The target was a lamin tail domain from Clostridiaceae. Its site lay along the C-terminal strand and the strands nearby, where exposed backbone, hydrophobic side chains and acidic residues sat close together.

Target sequence: METATSNTGIVISDIDKVGEIVTIKNTSGVDVNLEGWTLVSVTGDQRYTFGDFVIKAGASITIASGKSEGDIKWCAANIWNNSGDDFGVLMDDKGSVFSSFED

The binder was a nanobody, numbered sequentially along its chain.

Starting sequence: QVQLQESGGGLVQAGGSLRLSCTASGRTFSIRSMGWFRQAPGKEREFVATVFLRGGFTDYADSVKGRFTISRDNAKNTVYLQMNSLKPEDTAVYYCAARDRAIMSGRYDYDYWGQGTQVTVSS

Predicted structure:
Amino acid sequence: METATSNTGIVISDIDKVGEIVTIKNTSGVDVNLEGWTLVSVTGDQRYTFGDFVIKAGASITIASGKSEGDIKWCAANIWNNSGDDFGVLMDDKGSVFSSFED
Amino acid sequence: QVQLQESGGGLVQAGGSLRLSCTASGRTFSIRSMGWFRQAPGKEREFVATVFLRGGFTDYADSVKGRFTISRDNAKNTVYLQMNSLKPEDTAVYYCAARDRAIMSGRYDYDYWGQGTQVTVSS
């Protein structure tokens, strides 16, 4: 059985590499501030570090790159479509990996 | 349909080193990550280290960072845990684990487990 922490419920639920949108869902039942967390596109080793942003209990948020728009804009460059892979990792503010998505 | 076989456990003095091996067999092409966990008597099983087979990305428990290194040999479907600067508190049964699902939700989200190998660190 997994040991309960606030970080075990924050998961990458989808990476749309063509659409350049990552969806993250808070399944933990409490609001979580993502400050200091890092979203990694593994193939290209491209990293987004979250600022002060609270993901509400039960909510999903989107992180957009390229020409897409979402709740958070990462950058104007394509991150996923150009890398050839949908491999994402989400690290907490201590650098621990609690979620990954591989397609 | 994945079987995991650990080896390399044993008795070692504090400050010493040991290398654990885990070989996967069966439908190994579907494995996405492999990891090491440990359980001391009377304690809950705890995460030690993981490696994502695609890309080689790794993660470690804080208690072992800088002392343990996970690595892999894709040609042999084998992962290793190099354990250096061993301490008595590292004494545990060490389990290999493998995940074949696309989404990992937490450090303990693994599908297949080995039978374990005993590591004992004497003072």
């Amino acid at each position: 059985m997994e040991t309960a922490t606030s970080n075990t419920g924050i998961v990458i639920s989808d990476i749309d590499k063509v659409g350049e949108i990552v969806t993250i869902k808070n399944t933990s039942g409490v609001d979580v501030n993502l400050e200091g967390w890092t979203l990694v596109s593994v193939t290209g080793d491209q990293r987004y570090t979250f600022g002060d942003f609270v993901i509400k209990a039960g909510a999903s948020i989107t992180i957009a790159s390229g020409k897409s728009e979402g709740d958070i804009k990462w950058c104007a460059a394509n991150i996923w479509n150009n890398s050839g892979d949908d491999f994402g990792v989400l690290m907490d503010d201590k650098g621990s990996v609690f979620s990954s998505f591989e397609d | 349909q994945v079987q995991l076989q650990e080896s390399g456990g044993g008795l070692v003095q504090a400050g010493g080193s040991l290398r654990l091996s885990c070989t996967a067999s069966g439908r190994t092409f579907s494995i996405r990550s492999m990891g090491w966990f440990r359980q001391a008597p009377g304690k809950e099983r705890e995460f030690v280290a993981t490696v994502f087979l695609r890309g080689g990305f790794t993660d470690y428990a804080d208690s072992v960072k800088g002392r343990f290194t996970i690595s892999r040999d894709n040609a042999k479907n084998t992962v290793y845990l190099q354990m250096n600067s061993l301490k008595p508190e590292d004494t545990a049964v060490y389990y290999c684990a493998a995940r074949d699902r696309a989404i990992m939700s937490g450090r303990y989200d693994y599908d297949y487990w080995g039978q374990g190998t005993q590591v004992t660190v004497s003072s």

All structures and binding effects here were computed, so however plausible, they are predictions and not measurements.

The first mutant carried R32H and G106P. Binder Arg32, in CDR1, had rested against target Glu102 and hydrogen-bonded to its backbone, while Gly106, in CDR3, had shared a backbone hydrogen bond with target Phe98. The binder with these substitutions was predicted to fall far short of the starting design, which remained the baseline. No reliable pose emerged. Proline lacks an amide hydrogen and may have disrupted the pairing, though histidine could also have contributed.

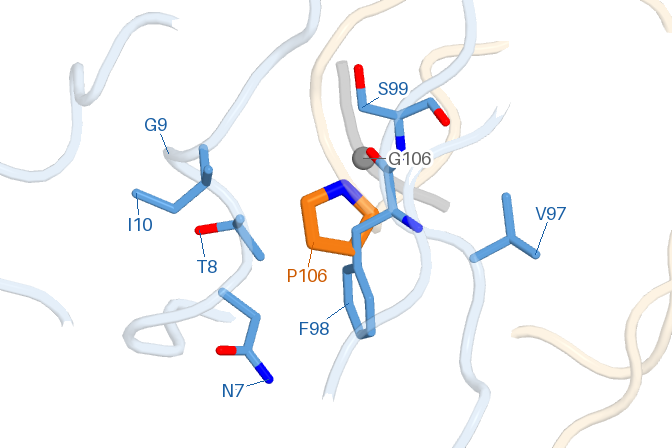
G106P overlaid on the baseline pose near target Asn7 and Phe98, with the old residue gray, the new one orange and target residues blue. The close-ups each come from a single predicted structure, whose polar contacts are dashed; the text counts only contacts that most of the models share.

Next came F57Q with S105W. Phe57, in CDR2, had covered target Val89 and Val97, and Ser105, in CDR3, had only grazed target Val11 and Phe98. The pair was flagged for a large predicted affinity loss. Placement became uncertain, perhaps because glutamine left the valines uncovered or tryptophan crowded the strand.

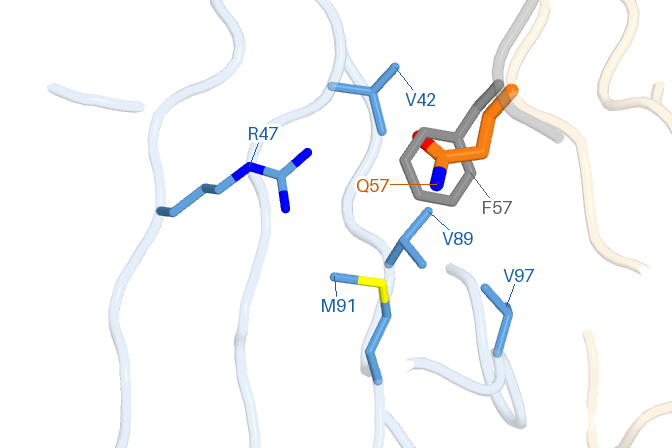
F57Q beside target Val89, Met91 and Val97.

F52L and I103K changed CDR2's Phe52, against target Phe87, Val97 and Ser100, and CDR3's Ile103, against target Phe101. The prediction: a much worse binder. No dependable structure resulted, but shrinking one side chain and charging the other plausibly left the target's phenylalanines poorly covered.

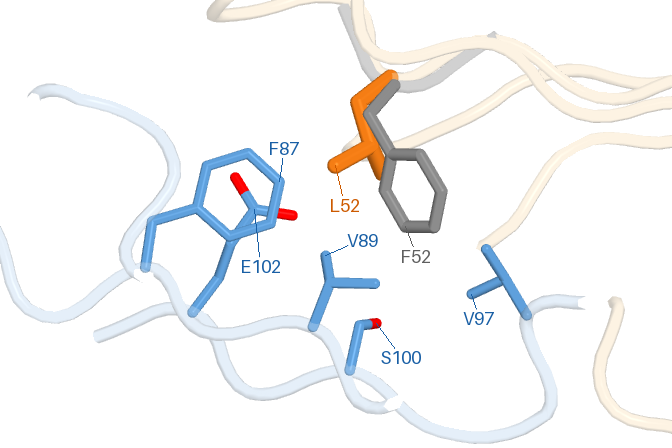
F52L overlaid on the baseline pose near target Phe87 and Val97.

A102Y and R107L both lay in CDR3. Binder Ala102 had paired backbones with target Glu102, and binder Arg107 had hydrogen-bonded to target Ser96 while touching Phe98. With these substitutions, the modelled complex weakened sharply and had no settled geometry. Leucine could not supply arginine's side-chain hydrogen bond, and tyrosine may have been too bulky.

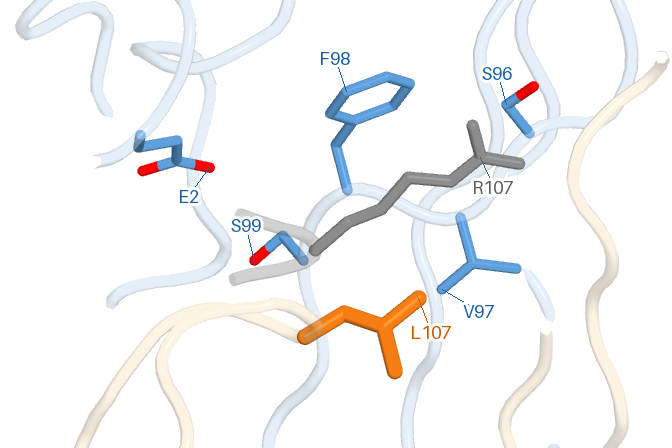
R107L overlaid on the baseline pose near target Ser96 and Phe98.

A102K and G106H replaced residues that had held target Glu102 and Phe98 through backbone bonds alone. This mutant was predicted to outbind the baseline by a wide margin, and was carried forward. Both bonds survived, and Lys102 now lay against target Phe101, Glu102 and Asp103, while binder Ile103 gained target Ser13. A long, positive side chain probably suited the acidic terminus, although lysine was not tested alone.

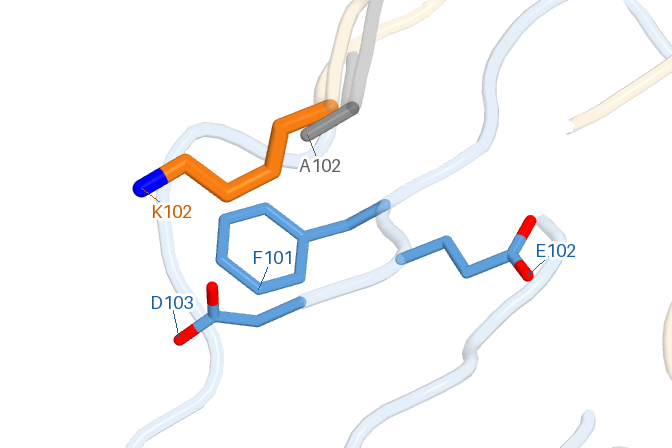
A102K beside target Phe101, Glu102 and Asp103.

R32W and R107N replaced the arginine facing target Glu102 and the one facing target Ser96 and Phe98. The flag was for a steep drop in predicted affinity. Contacts could not be assigned, but both replacements lacked the charge and flexible reach that may have served these positions.

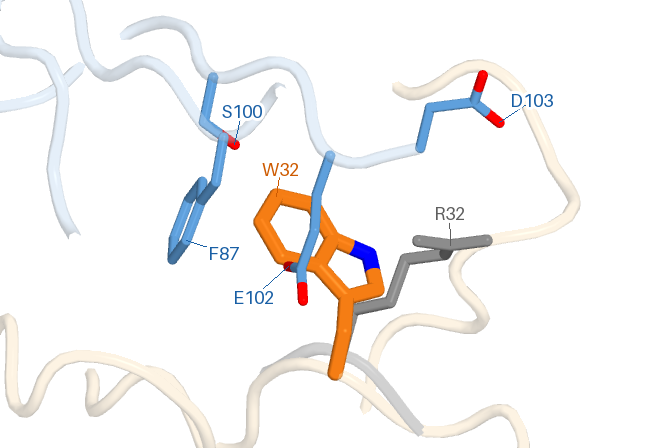
R32W overlaid on the baseline pose near target Phe87 and Glu102.

R54M was paired with R107V. Arg54, in CDR2, had formed salt bridges with target Asp85 and Glu102, leaned on Phe87 and bonded to the Asp103 backbone; binder Arg107 had met target Ser96 and Phe98. The computed result: a far poorer binder, with no trustworthy pose. Methionine could not form those salt bridges, a likely part of the cost.

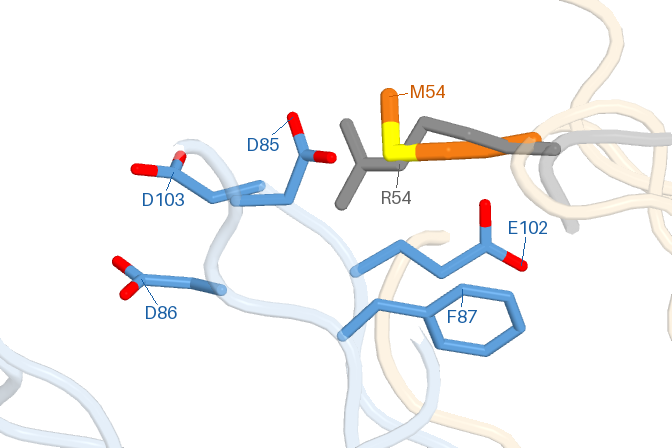
R54M among target Asp85, Phe87 and Glu102.

G55N and Y108P altered Gly55, which had brushed target Val42 from CDR2, and CDR3's Tyr108, which had no consistent target partner. Owing to the pair, the predicted complex weakened greatly and lost its defined arrangement. Contacts did not explain this; changed loop shapes might.

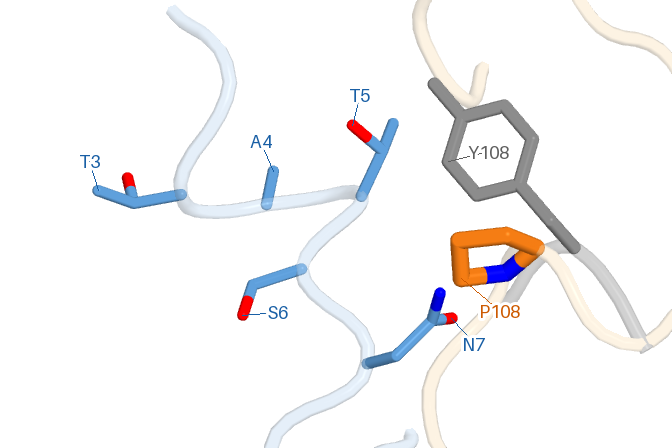
Y108P near target Thr5, Ser6 and Asn7.

R32L, R54K and R107E replaced the two arginines around target Glu102 and the one bonded to target Ser96. This binder badly underperformed the baseline in the prediction and could not be placed reliably. Lysine kept one charge, but removing another and reversing the third presumably suited the acidic target poorly.

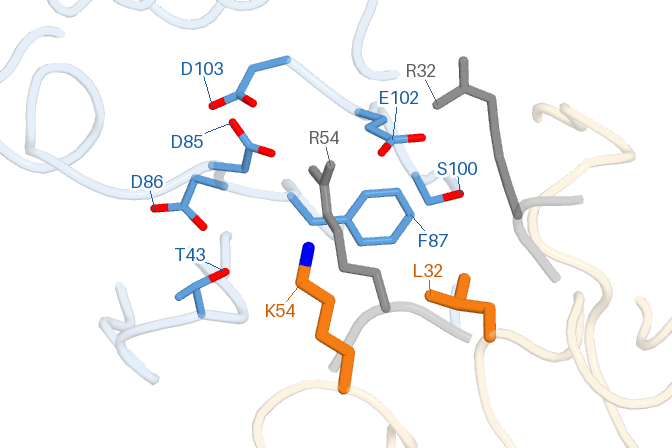
R54K and R32L near target Asp85, Glu102 and Asp103.

K102F, I103V and Y108R followed. Lys102 had lined target Phe101 through Asp103, Ile103 had touched target Ser13 and Phe101, and Tyr108 had lacked a regular partner. The mutant was flagged for a large computed affinity loss. Its pose was unresolved; lost charge near the terminus and thinner cover of Phe101 were possible causes.

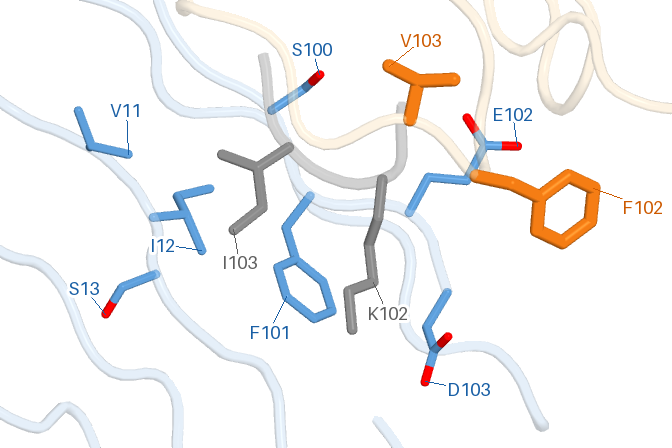
K102F and I103V overlaid on the baseline pose near target Ser13, Phe101 and Asp103.

M104E came with H106G. Met104, in CDR3, had lain along target Val97 to Ser99, with backbone hydrogen bonds to Ser99 and Ser100, and His106 had paired with target Phe98. The prediction: a much weaker binder. Those backbone bonds persisted, but methionine's packing vanished, suggesting that glutamate fitted this largely nonpolar stretch poorly.

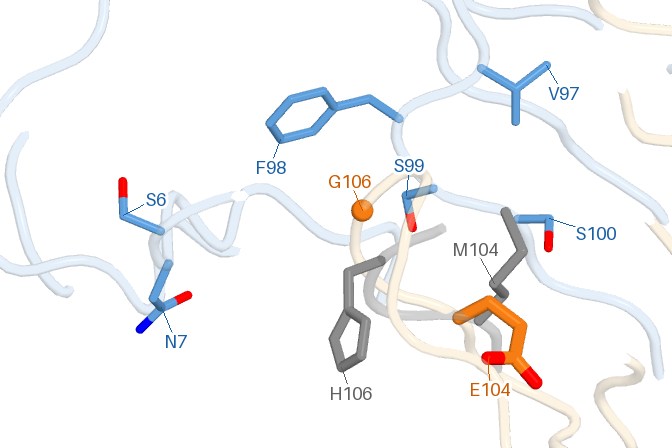
M104E and H106G along target Val97 to Ser100.

F52I and S105P changed the ring against target Phe87, Val97 and Ser100 and the serine skimming target Val11 and Phe98. With them, the modelled complex weakened greatly. Pro105 settled against target Val11, but Ile52 reached only Val97. As with leucine, the smaller side chain probably could not span the patch.

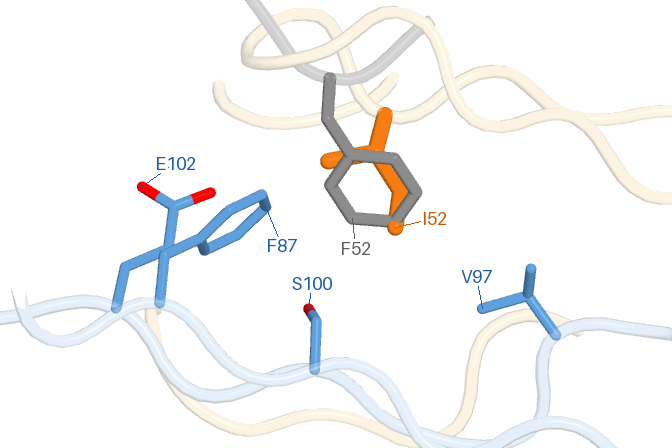
F52I beside target Phe87, Val97 and Ser100.

R107H and Y108F replaced the arginine touching target Ser96 and Phe98 and its unengaged neighbor. This binder was predicted to trail the baseline by far. His107 bonded to the target Val97 backbone instead, Phe108 found no lasting partner, and binder Met104 and His106 both lost target Phe98. The grip on the strand had apparently loosened.

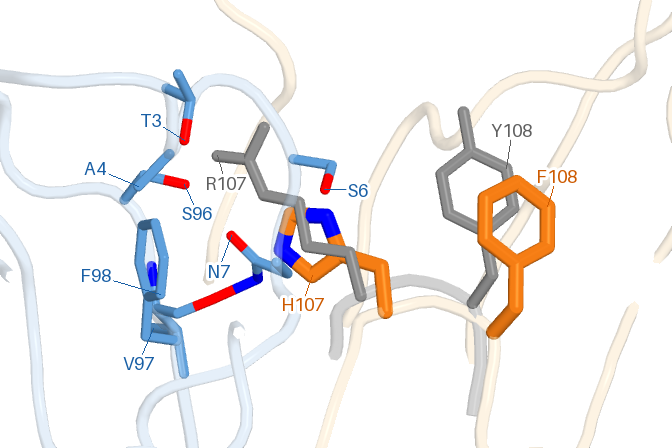
R107H and Y108F near target Ser6, Ser96 and Phe98.

R32H, R99K and R107I changed the arginines bonded to target Glu102 and Ser96, plus CDR3's Arg99, which had scarcely reached target Ser100 and Glu102. The flag was for a large expected affinity loss. No clear pose formed, possibly for want of the hydrogen bonds from binder Arg32 and Arg107.

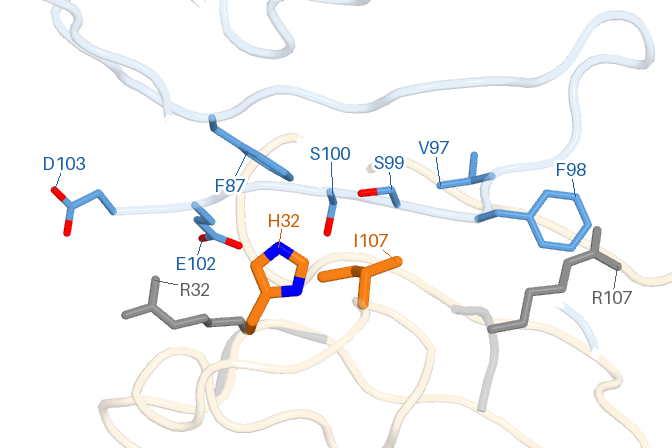
R107I and R32H overlaid on the baseline pose near target Phe98 and Glu102.

F57I and D59Y lay in CDR2. Phe57 had covered target Val89, Met91 and Val97, and Asp59 had touched target Ser96 and bonded to the Val97 backbone. The computed result: a better binder, and the new baseline. The pose shifted, with Tyr59 taking over the hydrophobic patch, Ile57 meeting target Val42 and binder Phe47 reaching target Ser96 and Val97. Binder Arg32 traded its earlier contacts with target Glu102 for a salt bridge. Broader nonpolar coverage may have explained the gain.

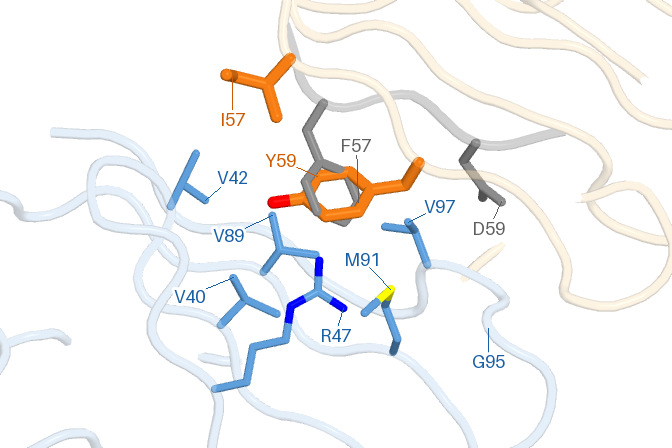
D59Y and F57I near target Val42, Val89, Met91 and Val97.

R54K and R107T came next. Arg54 had engaged target Asp85, Phe87 and Asp103, and Arg107 had rested on target Phe98. Owing to the pair, the predicted complex weakened severely. Lys54 formed salt bridges with target Asp85 and Asp103, and Thr107 bonded to the target Val97 backbone, but neither retained its phenylalanine contact. Charge alone seemed insufficient.

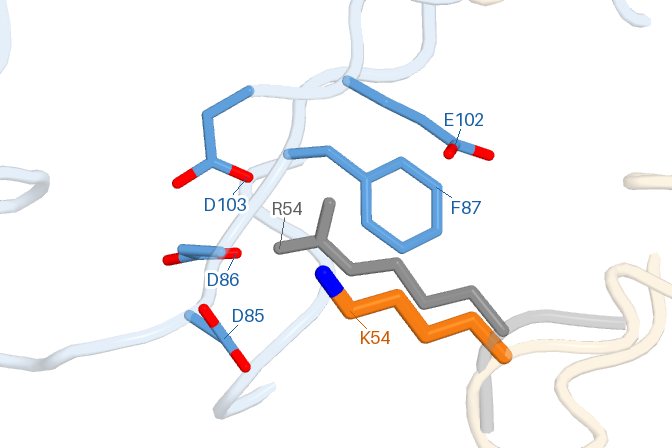
R54K among target Asp85, Phe87 and Asp103.

M104N, S105A and Y108L changed the methionine along target Val97 to Ser100, the serine near target Val11 and the tyrosine now against target Ser6. This binder was predicted to fall far below the baseline, with no credible pose. Asparagine, like glutamate, may have been too polar to replace methionine.

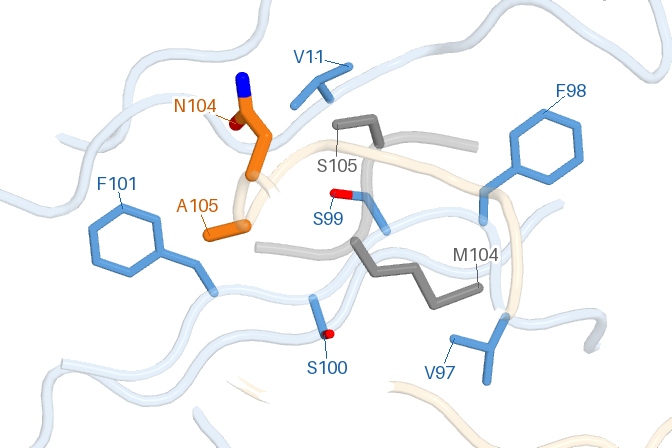
M104N and S105A overlaid on the baseline pose near target Val11 and Phe98.

I57K and H106G replaced the isoleucine on target Val42 and the histidine now on target Asn7 and Thr8. The flag was for little change in predicted affinity, and the baseline stayed. Lys57 still touched Val42, and Gly106 regained the backbone bond to target Phe98. This tolerance of glycine pointed to glutamate as the likelier problem in M104E with H106G.

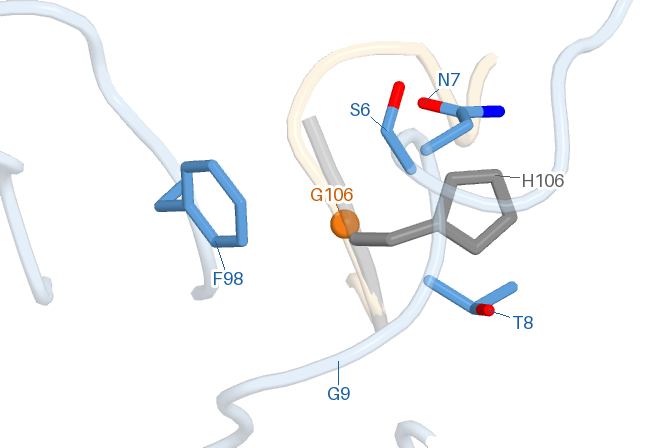
H106G near target Asn7, Thr8 and Phe98.

Y59D, R99G and H106G were then combined. Tyr59 had covered target Val89, Met91 and Val97, Arg99 had formed a salt bridge with target Glu102, and His106 had touched target Asn7 and Thr8. The prediction: a better binder, which became the baseline. In a shifted pose, Asp59 again bonded to the target Val97 backbone, Gly106 paired with both target Asn7 and Phe98, and binder Arg32 recovered its bond to the target Glu102 backbone. Gly99 made no lasting contact, but may have let CDR3 settle; no substitution was isolated.

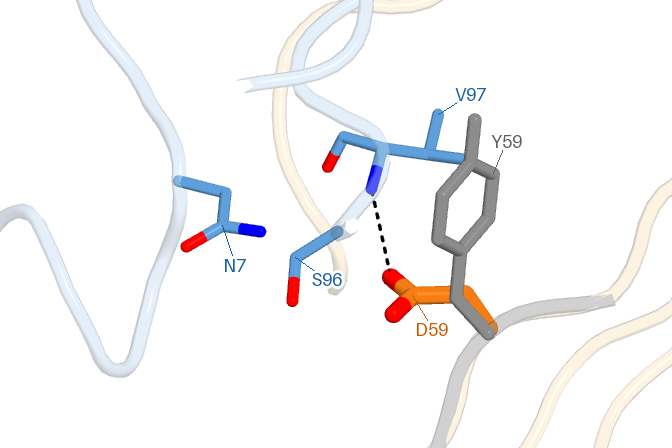
Y59D, with the previous binder overlaid on the new pose, near target Ser96 and Val97.

This mutant was the best overall. It differed from the start by F57I, R99G and A102K and was predicted to bind far better.

Final sequence: QVQLQESGGGLVQAGGSLRLSCTASGRTFSIRSMGWFRQAPGKEREFVATVFLRGGITDYADSVKGRFTISRDNAKNTVYLQMNSLKPEDTAVYYCAAGDRKIMSGRYDYDYWGQGTQVTVSS

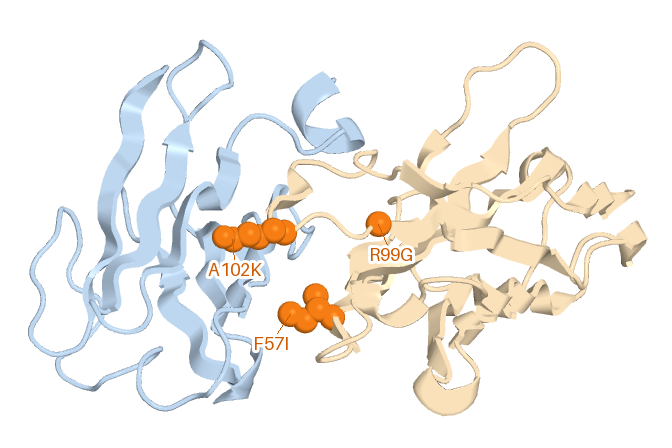
The final complex, target pale blue and binder pale orange, with side chains that differ from the start as orange spheres.

The predictions favored a CDR3 that paired its backbone with target Glu102, Ser100 and Phe98 through binder positions 102, 104 and 106. Around the acidic terminus they favored long, positive side chains: binder Arg32, Arg54 and Lys102. Nonpolar cover came from binder Phe52 on target Phe87 and Val97, Ile57 on target Val89 and Met91, and Ile103 on target Phe101. Binder Met104 and Arg107 appeared worth keeping, while position 59 accepted aspartate or tyrosine and position 106 glycine or histidine. Although substitutions always came in groups, the predictions argued against replacing binder arginines 32, 54 or 107, shrinking Phe52, making position 104 polar, or placing proline at positions 105, 106 or 108.